The target is a bacterial toxin, or possibly one domain of it: MKEIELTPKAEEDLEAIWDYSFRQFGVVQADAYIGRIAAVFDVLAMHDIGTHRAELGEDICSLPVEQHMIYFVSSHSVVTIIRILSQSQDTARHEPWI

The starting binder is a nanobody of 121 residues: EVQLLESGGGLVQPGGSLRLSCAASGFTYSILMMSWVRQAPGKGPEWVSGISYFSGRTYYADSVKGRFTISRDNSKNTLYLQMNSLRAEDTAVYYCARKPNPYANEPPFYRGQGTLVTVSS

The predicted pose of the binder on its target:
Amino acid sequence: MKEIELTPKAEEDLEAIWDYSFRQFGVVQADAYIGRIAAVFDVLAMHDIGTHRAELGEDICSLPVEQHMIYFVSSHSVVTIIRILSQSQDTARHEPWI
Amino acid sequence: EVQLLESGGGLVQPGGSLRLSCAASGFTYSILMMSWVRQAPGKGPEWVSGISYFSGRTYYADSVKGRFTISRDNSKNTLYLQMNSLRAEDTAVYYCARKPNPYANEPPFYRGQGTLVTVSS
């Protein structure tokens, strides 16, 4: 089982997602949504899944969760979460965002 | 080790004020939000207020909006709740809490032992 690390930008992304969800749906739904995203981190720690995204950089992978996309790199022992962006941002971009 | 320690509770008359403090220590990573949660006798926990880590935005439950103010002093790792215009229904044990952290190797939730606020004539 791999360790999960988040970059500072990925942590900021989670804060922004919570803020948006709170404004639209309130605290219960915002907490639940963050919880569902975090549960996917546990899946990434246990399984080699996701789509290779060579156009975004060597070793970068992505995995959809709800209305967002998790971007990460995976090593033997660590999964590093780089960004968590809306899926509309993903389909509109081919440029590096880091 | 993560530690949260609430203080400032007590007995106060309706219409009165109290200021709660929460000393936080032991965090080695960024947190999404610090918050205040209360639990009245015989009821489930109720989220009261929160302040986000990066932006410092403040959030309030409708039941306390306009009467309570959350703030923090990052130099002291201390969270505050200024409670004004207190009502009998505000009687509860108040906890400061960390919102769930998405790190898989982190404990899922932290809160202190709480501080009792009693609003009674």

The site is mostly helical. On the target, acidic Glu11, Glu15, Asp19 and Asp31 lie among hydrophobic Leu14, Trp18, Phe22, Val27, Ile34 and Ala38, and a strand adds Ile4 and Leu6. The nanobody meets this surface with its three binding loops, CDR1 to CDR3, and with framework residue Trp47. Numbering is sequential along each chain and follows no antibody scheme. All structures and binding effects here come from computation rather than experiment. The starting binder is the first lead, and substitutions are carried forward only when a variant surpasses the current lead.

Round 1 changes phenylalanine 54 to tyrosine in CDR2 and leaves predicted binding about the same. Both residues rest against target Glu11, Glu12 and Glu15 and make a backbone hydrogen bond to Glu15. Tyrosine adds a hydrogen bond to Glu11, which may do little more than replace one with water.

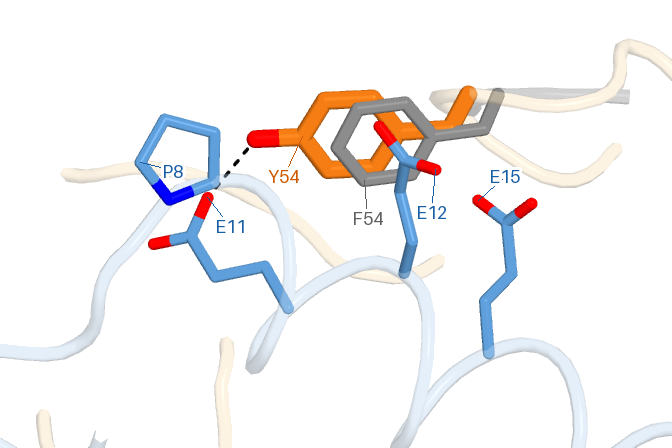
Phenylalanine 54 to tyrosine, with the old side chain gray, the new one orange, and target Pro8, Glu11, Glu12 and Glu15 blue. These views use one predicted model apiece and draw its polar contacts as dashes; the description keeps to bonds found in a majority of the models.

Round 2 combines serine 30 to methionine in CDR1, serine 55 to threonine in CDR2 and lysine 99 to leucine in CDR3, and is inferior by the score. In the current lead, Ser30 and Ser55 hydrogen-bond to target Glu11 and Glu15, respectively, while Lys99 forms a salt bridge with Asp31. The variant cannot be placed reliably on the target. Lost polar pairings are a plausible cause, but no single substitution can be blamed.

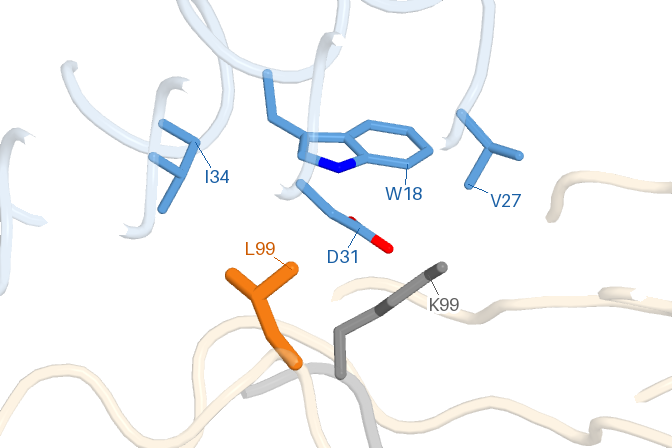
Lysine 99 to leucine, with target Trp18, Val27, Asp31 and Ile34.

In round 3, asparagine 105 to phenylalanine in CDR3 is about equal to the current lead by the score. Neither side chain keeps a steady contact with the target, so the added ring appears to find nothing to cover.

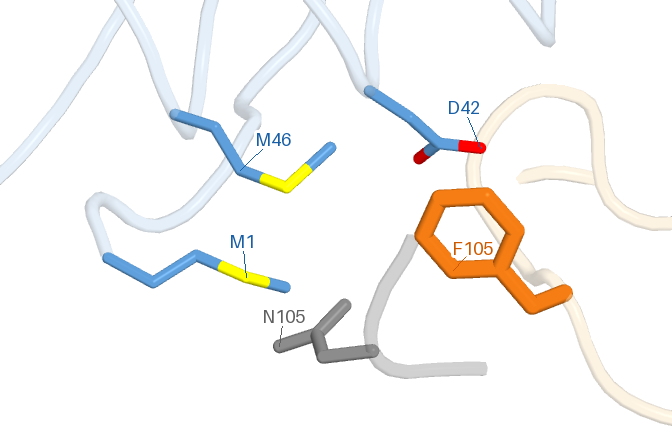
Asparagine 105 to phenylalanine near target Met1, Asp42 and Met46, with the old binder overlaid on the new pose.

Round 4, tyrosine 59 to valine in CDR2, is predicted to diminish binding. Tyr59 lies against target Trp18, Asp19 and Phe22 and hydrogen-bonds to Asp19. The variant's pose is uncertain, but valine has no hydroxyl and is probably too short to span this patch.

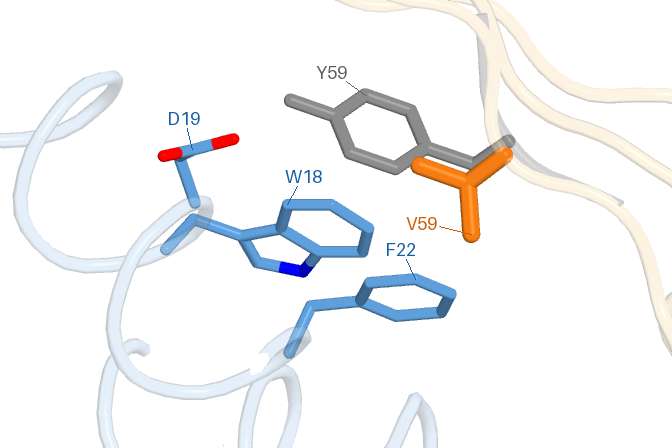
Tyrosine 59 to valine, overlaid on the earlier pose, with target Trp18, Asp19 and Phe22.

Round 5 converts lysine 99 to aspartate and is far inferior by the score. The substitution removes the positive partner of target Asp31 and puts a negative charge in its place. Repulsion is a reasonable inference, although there is no dependable model of the complex to show it.

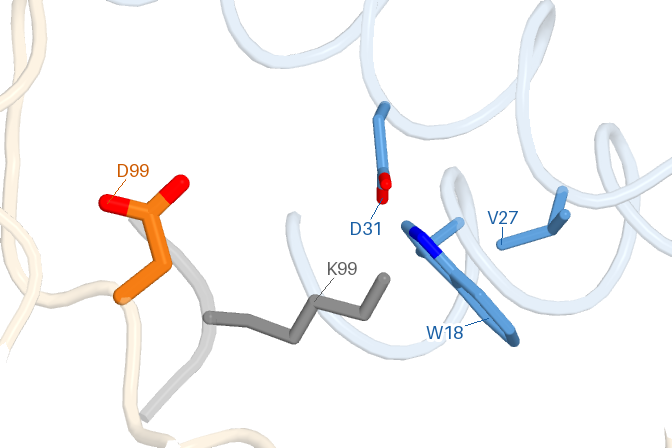
Lysine 99 to aspartate, overlaid on the earlier pose, with target Trp18, Val27 and Asp31.

In round 6, tyrosine 53 to alanine in CDR2 diminishes predicted binding. Tyr53 engages target Glu15 only through a backbone hydrogen bond, which alanine could also make, and the variant has no reliable pose. The contacts do not explain this result.

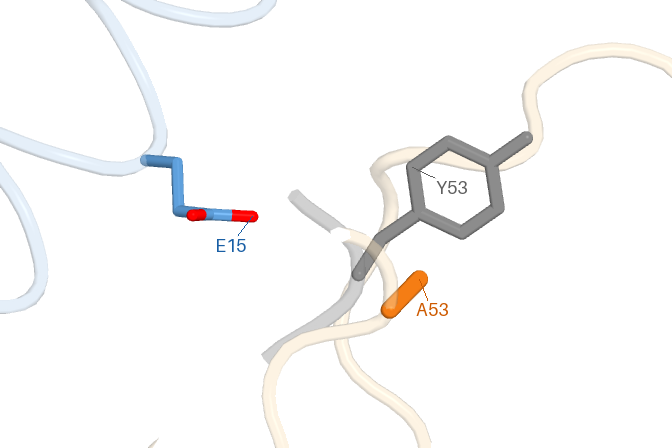
Tyrosine 53 to alanine, overlaid on the earlier pose, with target Glu15.

Round 7 changes serine 52 to leucine and phenylalanine 54 to glutamine in CDR2, together with alanine 104 to glycine in CDR3, and is predicted to boost binding greatly. Ser52 touches only target Glu15, whereas Leu52 also reaches Trp18. Gln54 gives up packing against Glu11 and Glu12, keeps the Glu15 contacts and hydrogen-bonds to Glu11. Gly104 grazes target Asp42, where alanine has no steady partner. Leucine against the tryptophan ring is an attractive explanation, but this round cannot separate the effects. All three substitutions pass into the current lead.

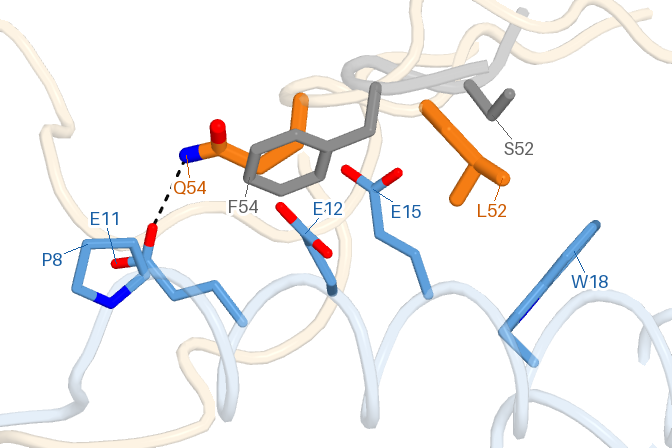
Phenylalanine 54 to glutamine and serine 52 to leucine, with target Glu11, Glu12, Glu15 and Trp18.

Round 8, proline 102 to alanine in CDR3, is superior by the score. Proline sits against target Leu14, Ala38 and Phe41, while alanine meets Ile4 on the strand. Binder Tyr103 moves from Ile4 to Ala38, binder Tyr29 gains contact with Ile4, and binder Arg57 comes close to the like charge of Arg23. Removing proline's constraint on the backbone may let the loop settle more favorably. Ala102 is carried forward.

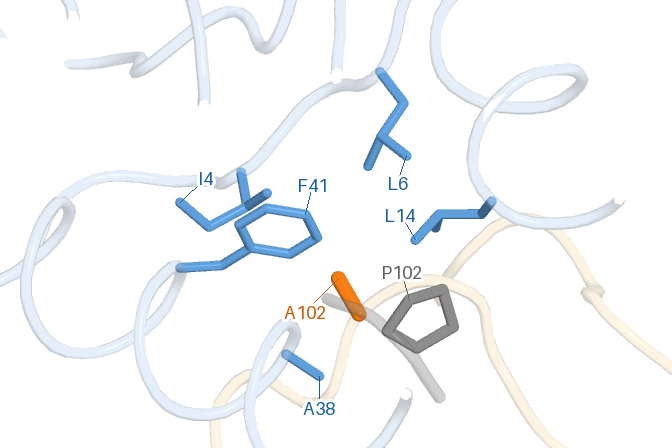
Proline 102 to alanine, with target Ile4, Leu6, Leu14, Ala38 and Phe41.

Round 9 changes methionine 33 to phenylalanine in CDR1 and is predicted to diminish binding. Both side chains contact target Trp18, so the contacts alone give no reason. Flexible methionine may fit against the indole more closely than a rigid ring can.

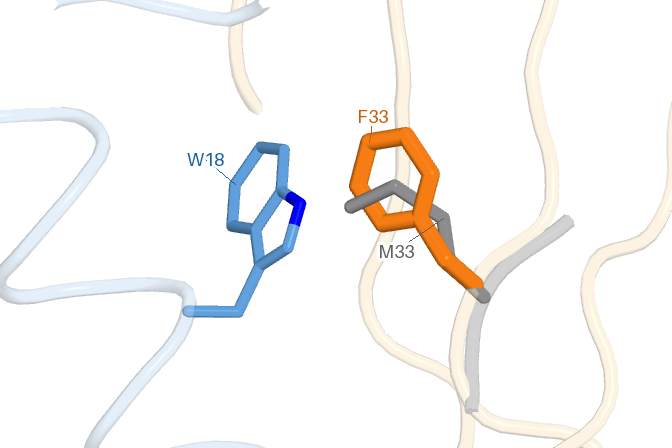
Methionine 33 to phenylalanine, beside target Trp18.

In round 10, lysine 99 to tyrosine is inferior by the score. In the current lead, Lys99 lies along target Asp31 and Ile34. Tyrosine keeps only the Asp31 contact, and binder Tyr29 loses its packing against Ile4. A positive charge near Asp31 may be useful even when no salt bridge is modelled.

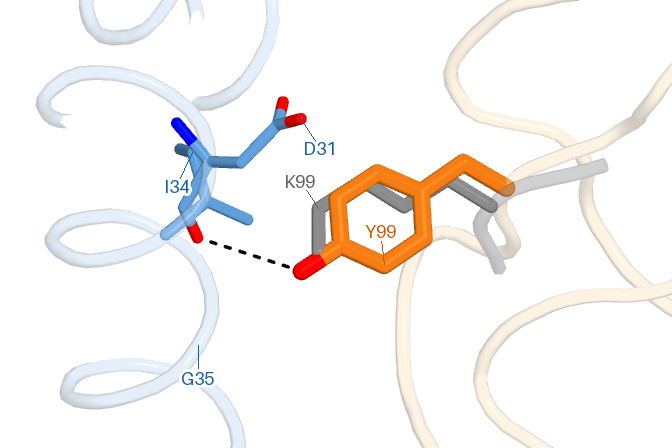
Lysine 99 to tyrosine, with target Asp31, Ile34 and Gly35.

Round 11, arginine 57 to isoleucine in CDR2, makes little difference to predicted binding. Arg57 forms a salt bridge with target Asp19 but also sits near positive Arg23, and isoleucine has no steady contact at all. Losing an attraction and a repulsion together may roughly cancel out. Binder Tyr29 and Leu52 also lose their packing against Ile4 and Trp18, respectively, at no evident net cost. The current lead keeps arginine.

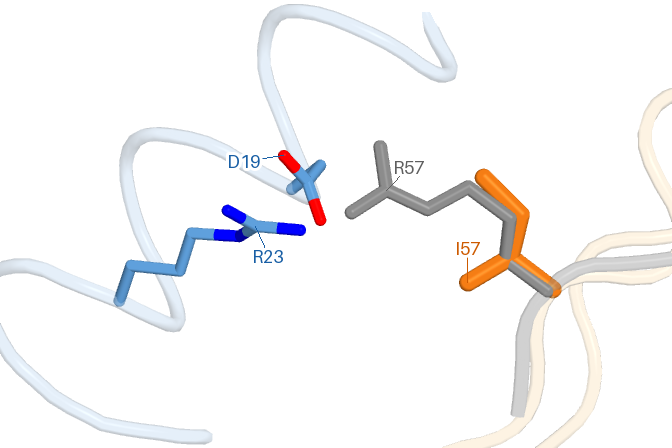
Arginine 57 to isoleucine, with target Asp19 and Arg23.

Round 12 brings together tyrosine 29 to glutamate in CDR1, serine 55 to lysine in CDR2 and asparagine 101 to leucine in CDR3, and is far inferior by the score. Glu29 lacks tyrosine's hydrogen bond to target Glu3 and its contact with Ile4. Lys55 retains the backbone hydrogen bond to Glu15 but loses the side-chain one. Leu101 keeps target Leu14 and trades Leu6 for Glu11. Binder Ala102 and Tyr103 also part from Ile4 and Ala38, so the losses are widespread and cannot be assigned to one substitution.

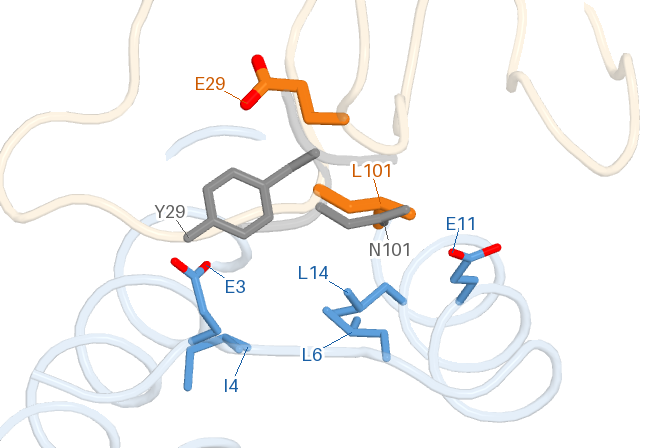
Asparagine 101 to leucine and tyrosine 29 to glutamate, with target Glu3, Ile4, Leu6, Glu11 and Leu14.

In round 13, leucine 52 to valine is predicted to diminish binding sharply. Valine still touches target Glu15 but falls short of Trp18, and binder Gln54 loses its hydrogen bond to Glu11. Because the Trp18 contact also lapses in round 11 without penalty, reach may be only part of the cause. Valine's branching next to the backbone could also disturb CDR2.

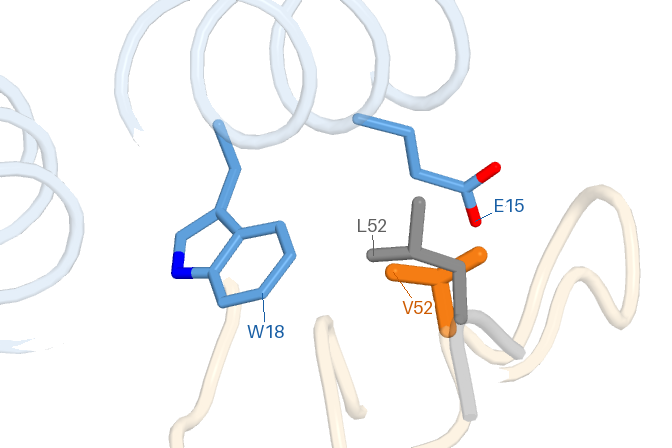
Leucine 52 to valine, with target Glu15 and Trp18.

Round 14 changes tyrosine 103 to histidine in CDR3 and is roughly level by the score. Either ring rests on target Ala38, and histidine adds a hydrogen bond to Asp42. As in round 1, an extra bond to a carboxylate brings no clear gain, perhaps because both partners must shed water. Tyr103 stays.

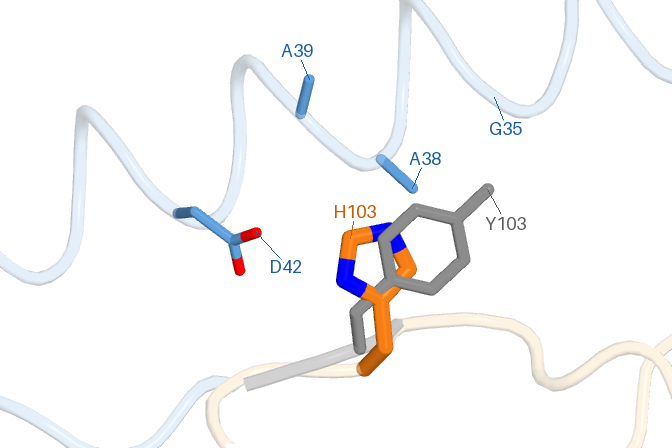
Tyrosine 103 to histidine, with target Gly35, Ala38, Ala39 and Asp42.

Round 15 combines glutamine 54 to arginine, tyrosine 59 to tryptophan and alanine 102 to isoleucine, and greatly diminishes predicted binding. The substitutions replace the side chains that hydrogen-bond to target Glu11 and Asp19 and the small one beside Ile4. Each adds bulk, so crowding is possible, but the complex is not modelled with confidence and the cause remains unresolved.

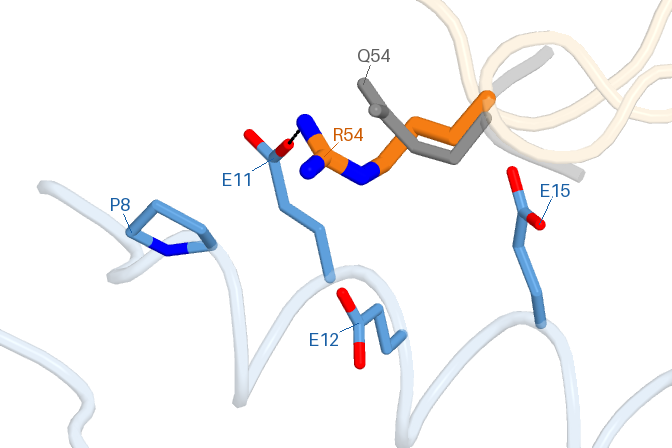
Glutamine 54 to arginine, with target Pro8, Glu11, Glu12 and Glu15.

In round 16, methionine 33 to asparagine is far inferior by the score. No trustworthy pose emerges, but a short polar amide is probably a poor replacement for methionine against target Trp18. Taken with round 9, this suggests a need for both nonpolar surface and flexibility.

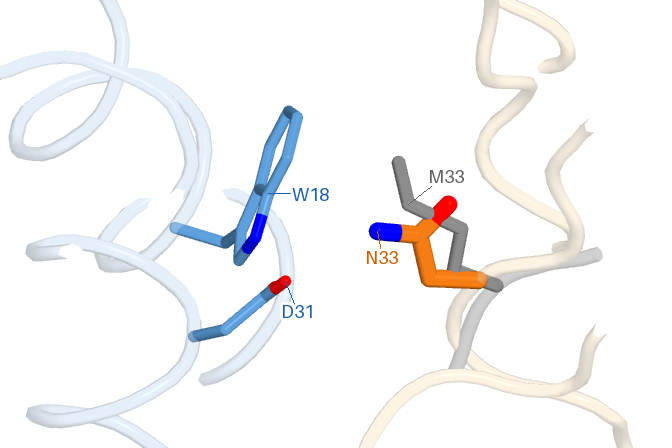
Methionine 33 to asparagine, with target Trp18 and Asp31.

Round 17, tyrosine 59 to arginine, is predicted to diminish binding strongly. Arginine could in principle pair with target Asp19, but it offers Trp18 and Phe22 no aromatic ring and may bring positive charge toward Arg23. The variant's placement is uncertain, although loss of the ring would account for the valine result as well.

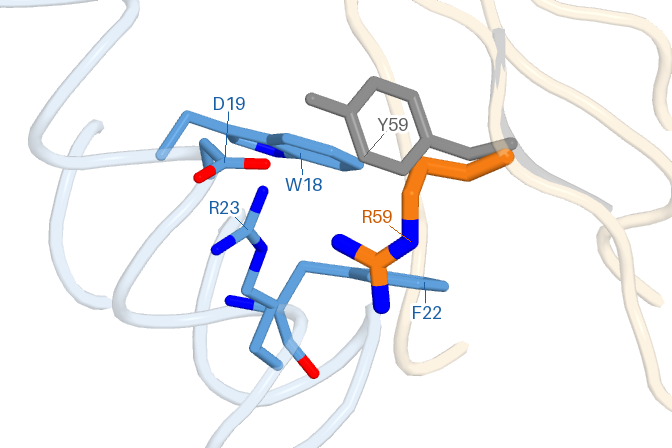
Tyrosine 59 to arginine, overlaid on the earlier pose, with target Trp18, Asp19, Phe22 and Arg23.

Round 18 changes glycine 104 to asparagine and is superior by the score. In the current lead, Gly104 makes a backbone hydrogen bond to target Asp42. Asparagine instead lies against Ile4 and hydrogen-bonds to its backbone. Binder Asn105 gains contact with target Met1, while binder Tyr29 loses its packing against Ile4. An amide suits the backbone groups of a strand and may help anchor CDR3 there. Asn104 is carried forward.

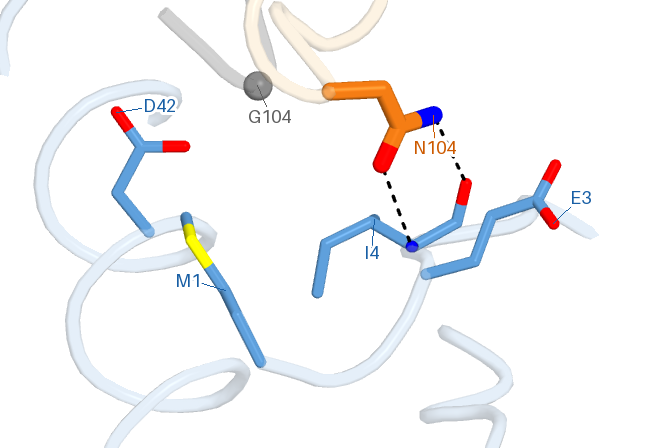
Glycine 104 to asparagine, with target Met1, Glu3, Ile4 and Asp42.

Round 19 joins leucine 52 to tyrosine, lysine 99 to leucine and tyrosine 103 to lysine, and is far inferior by the score. These substitutions enlarge the side chain beside target Glu15 and Trp18, remove the positive charge near Asp31 and replace the ring on Ala38. Any of them could contribute, and the variant yields no dependable pose.

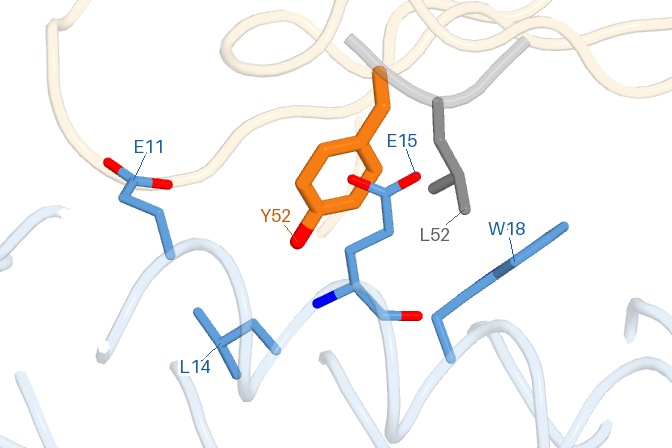
Leucine 52 to tyrosine, with target Glu11, Leu14, Glu15 and Trp18.

The best design overall is the lead from round 18: EVQLLESGGGLVQPGGSLRLSCAASGFTYSILMMSWVRQAPGKGPEWVSGILYQSGRTYYADSVKGRFTISRDNSKNTLYLQMNSLRAEDTAVYYCARKPNAYNNEPPFYRGQGTLVTVSS

It differs from the start by serine 52 to leucine, phenylalanine 54 to glutamine, proline 102 to alanine and alanine 104 to asparagine. It is far superior to the start by the score, and its interface is predicted with confidence.

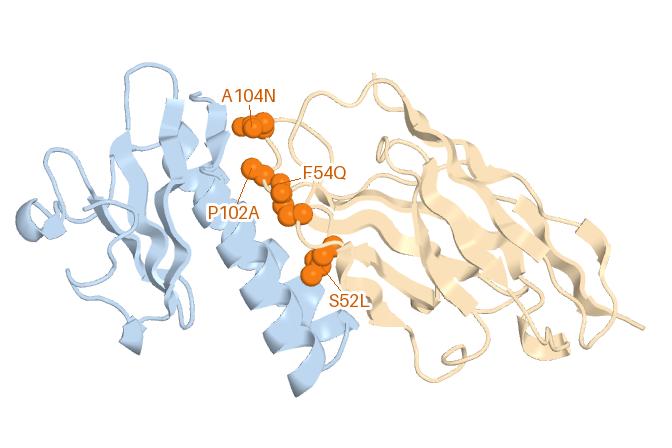
The final complex, with the target pale blue, the binder pale orange and the side chains that differ from the start as orange spheres.

Against this target, the predictions favor well-fitted nonpolar contact around Trp18, supplied by a flexible methionine at binder position 33, leucine at 52 and a tyrosine at 59 that also hydrogen-bonds to target Asp19. Binder Leu32 and Trp47 extend the hydrophobic contact, although neither is varied. Binder residues 53 to 55 hold target Glu15 through hydrogen bonds, with tyrosine preferred over alanine at 53, and lysine is favored at 99 beside target Asp31. Further along CDR3, the predictions favor a small alanine at 102 and an asparagine at 104 that reaches the target strand at Ile4.

The changes to avoid are a rigid ring or short amide at binder position 33, valine at 52, loss of the ring at 59, and an acidic or aromatic residue at 99. Positions 54, 57, 103 and 105 tolerate the single substitutions tried, and an added hydrogen bond to one of the target's acidic side chains is not in itself enough to boost predicted binding.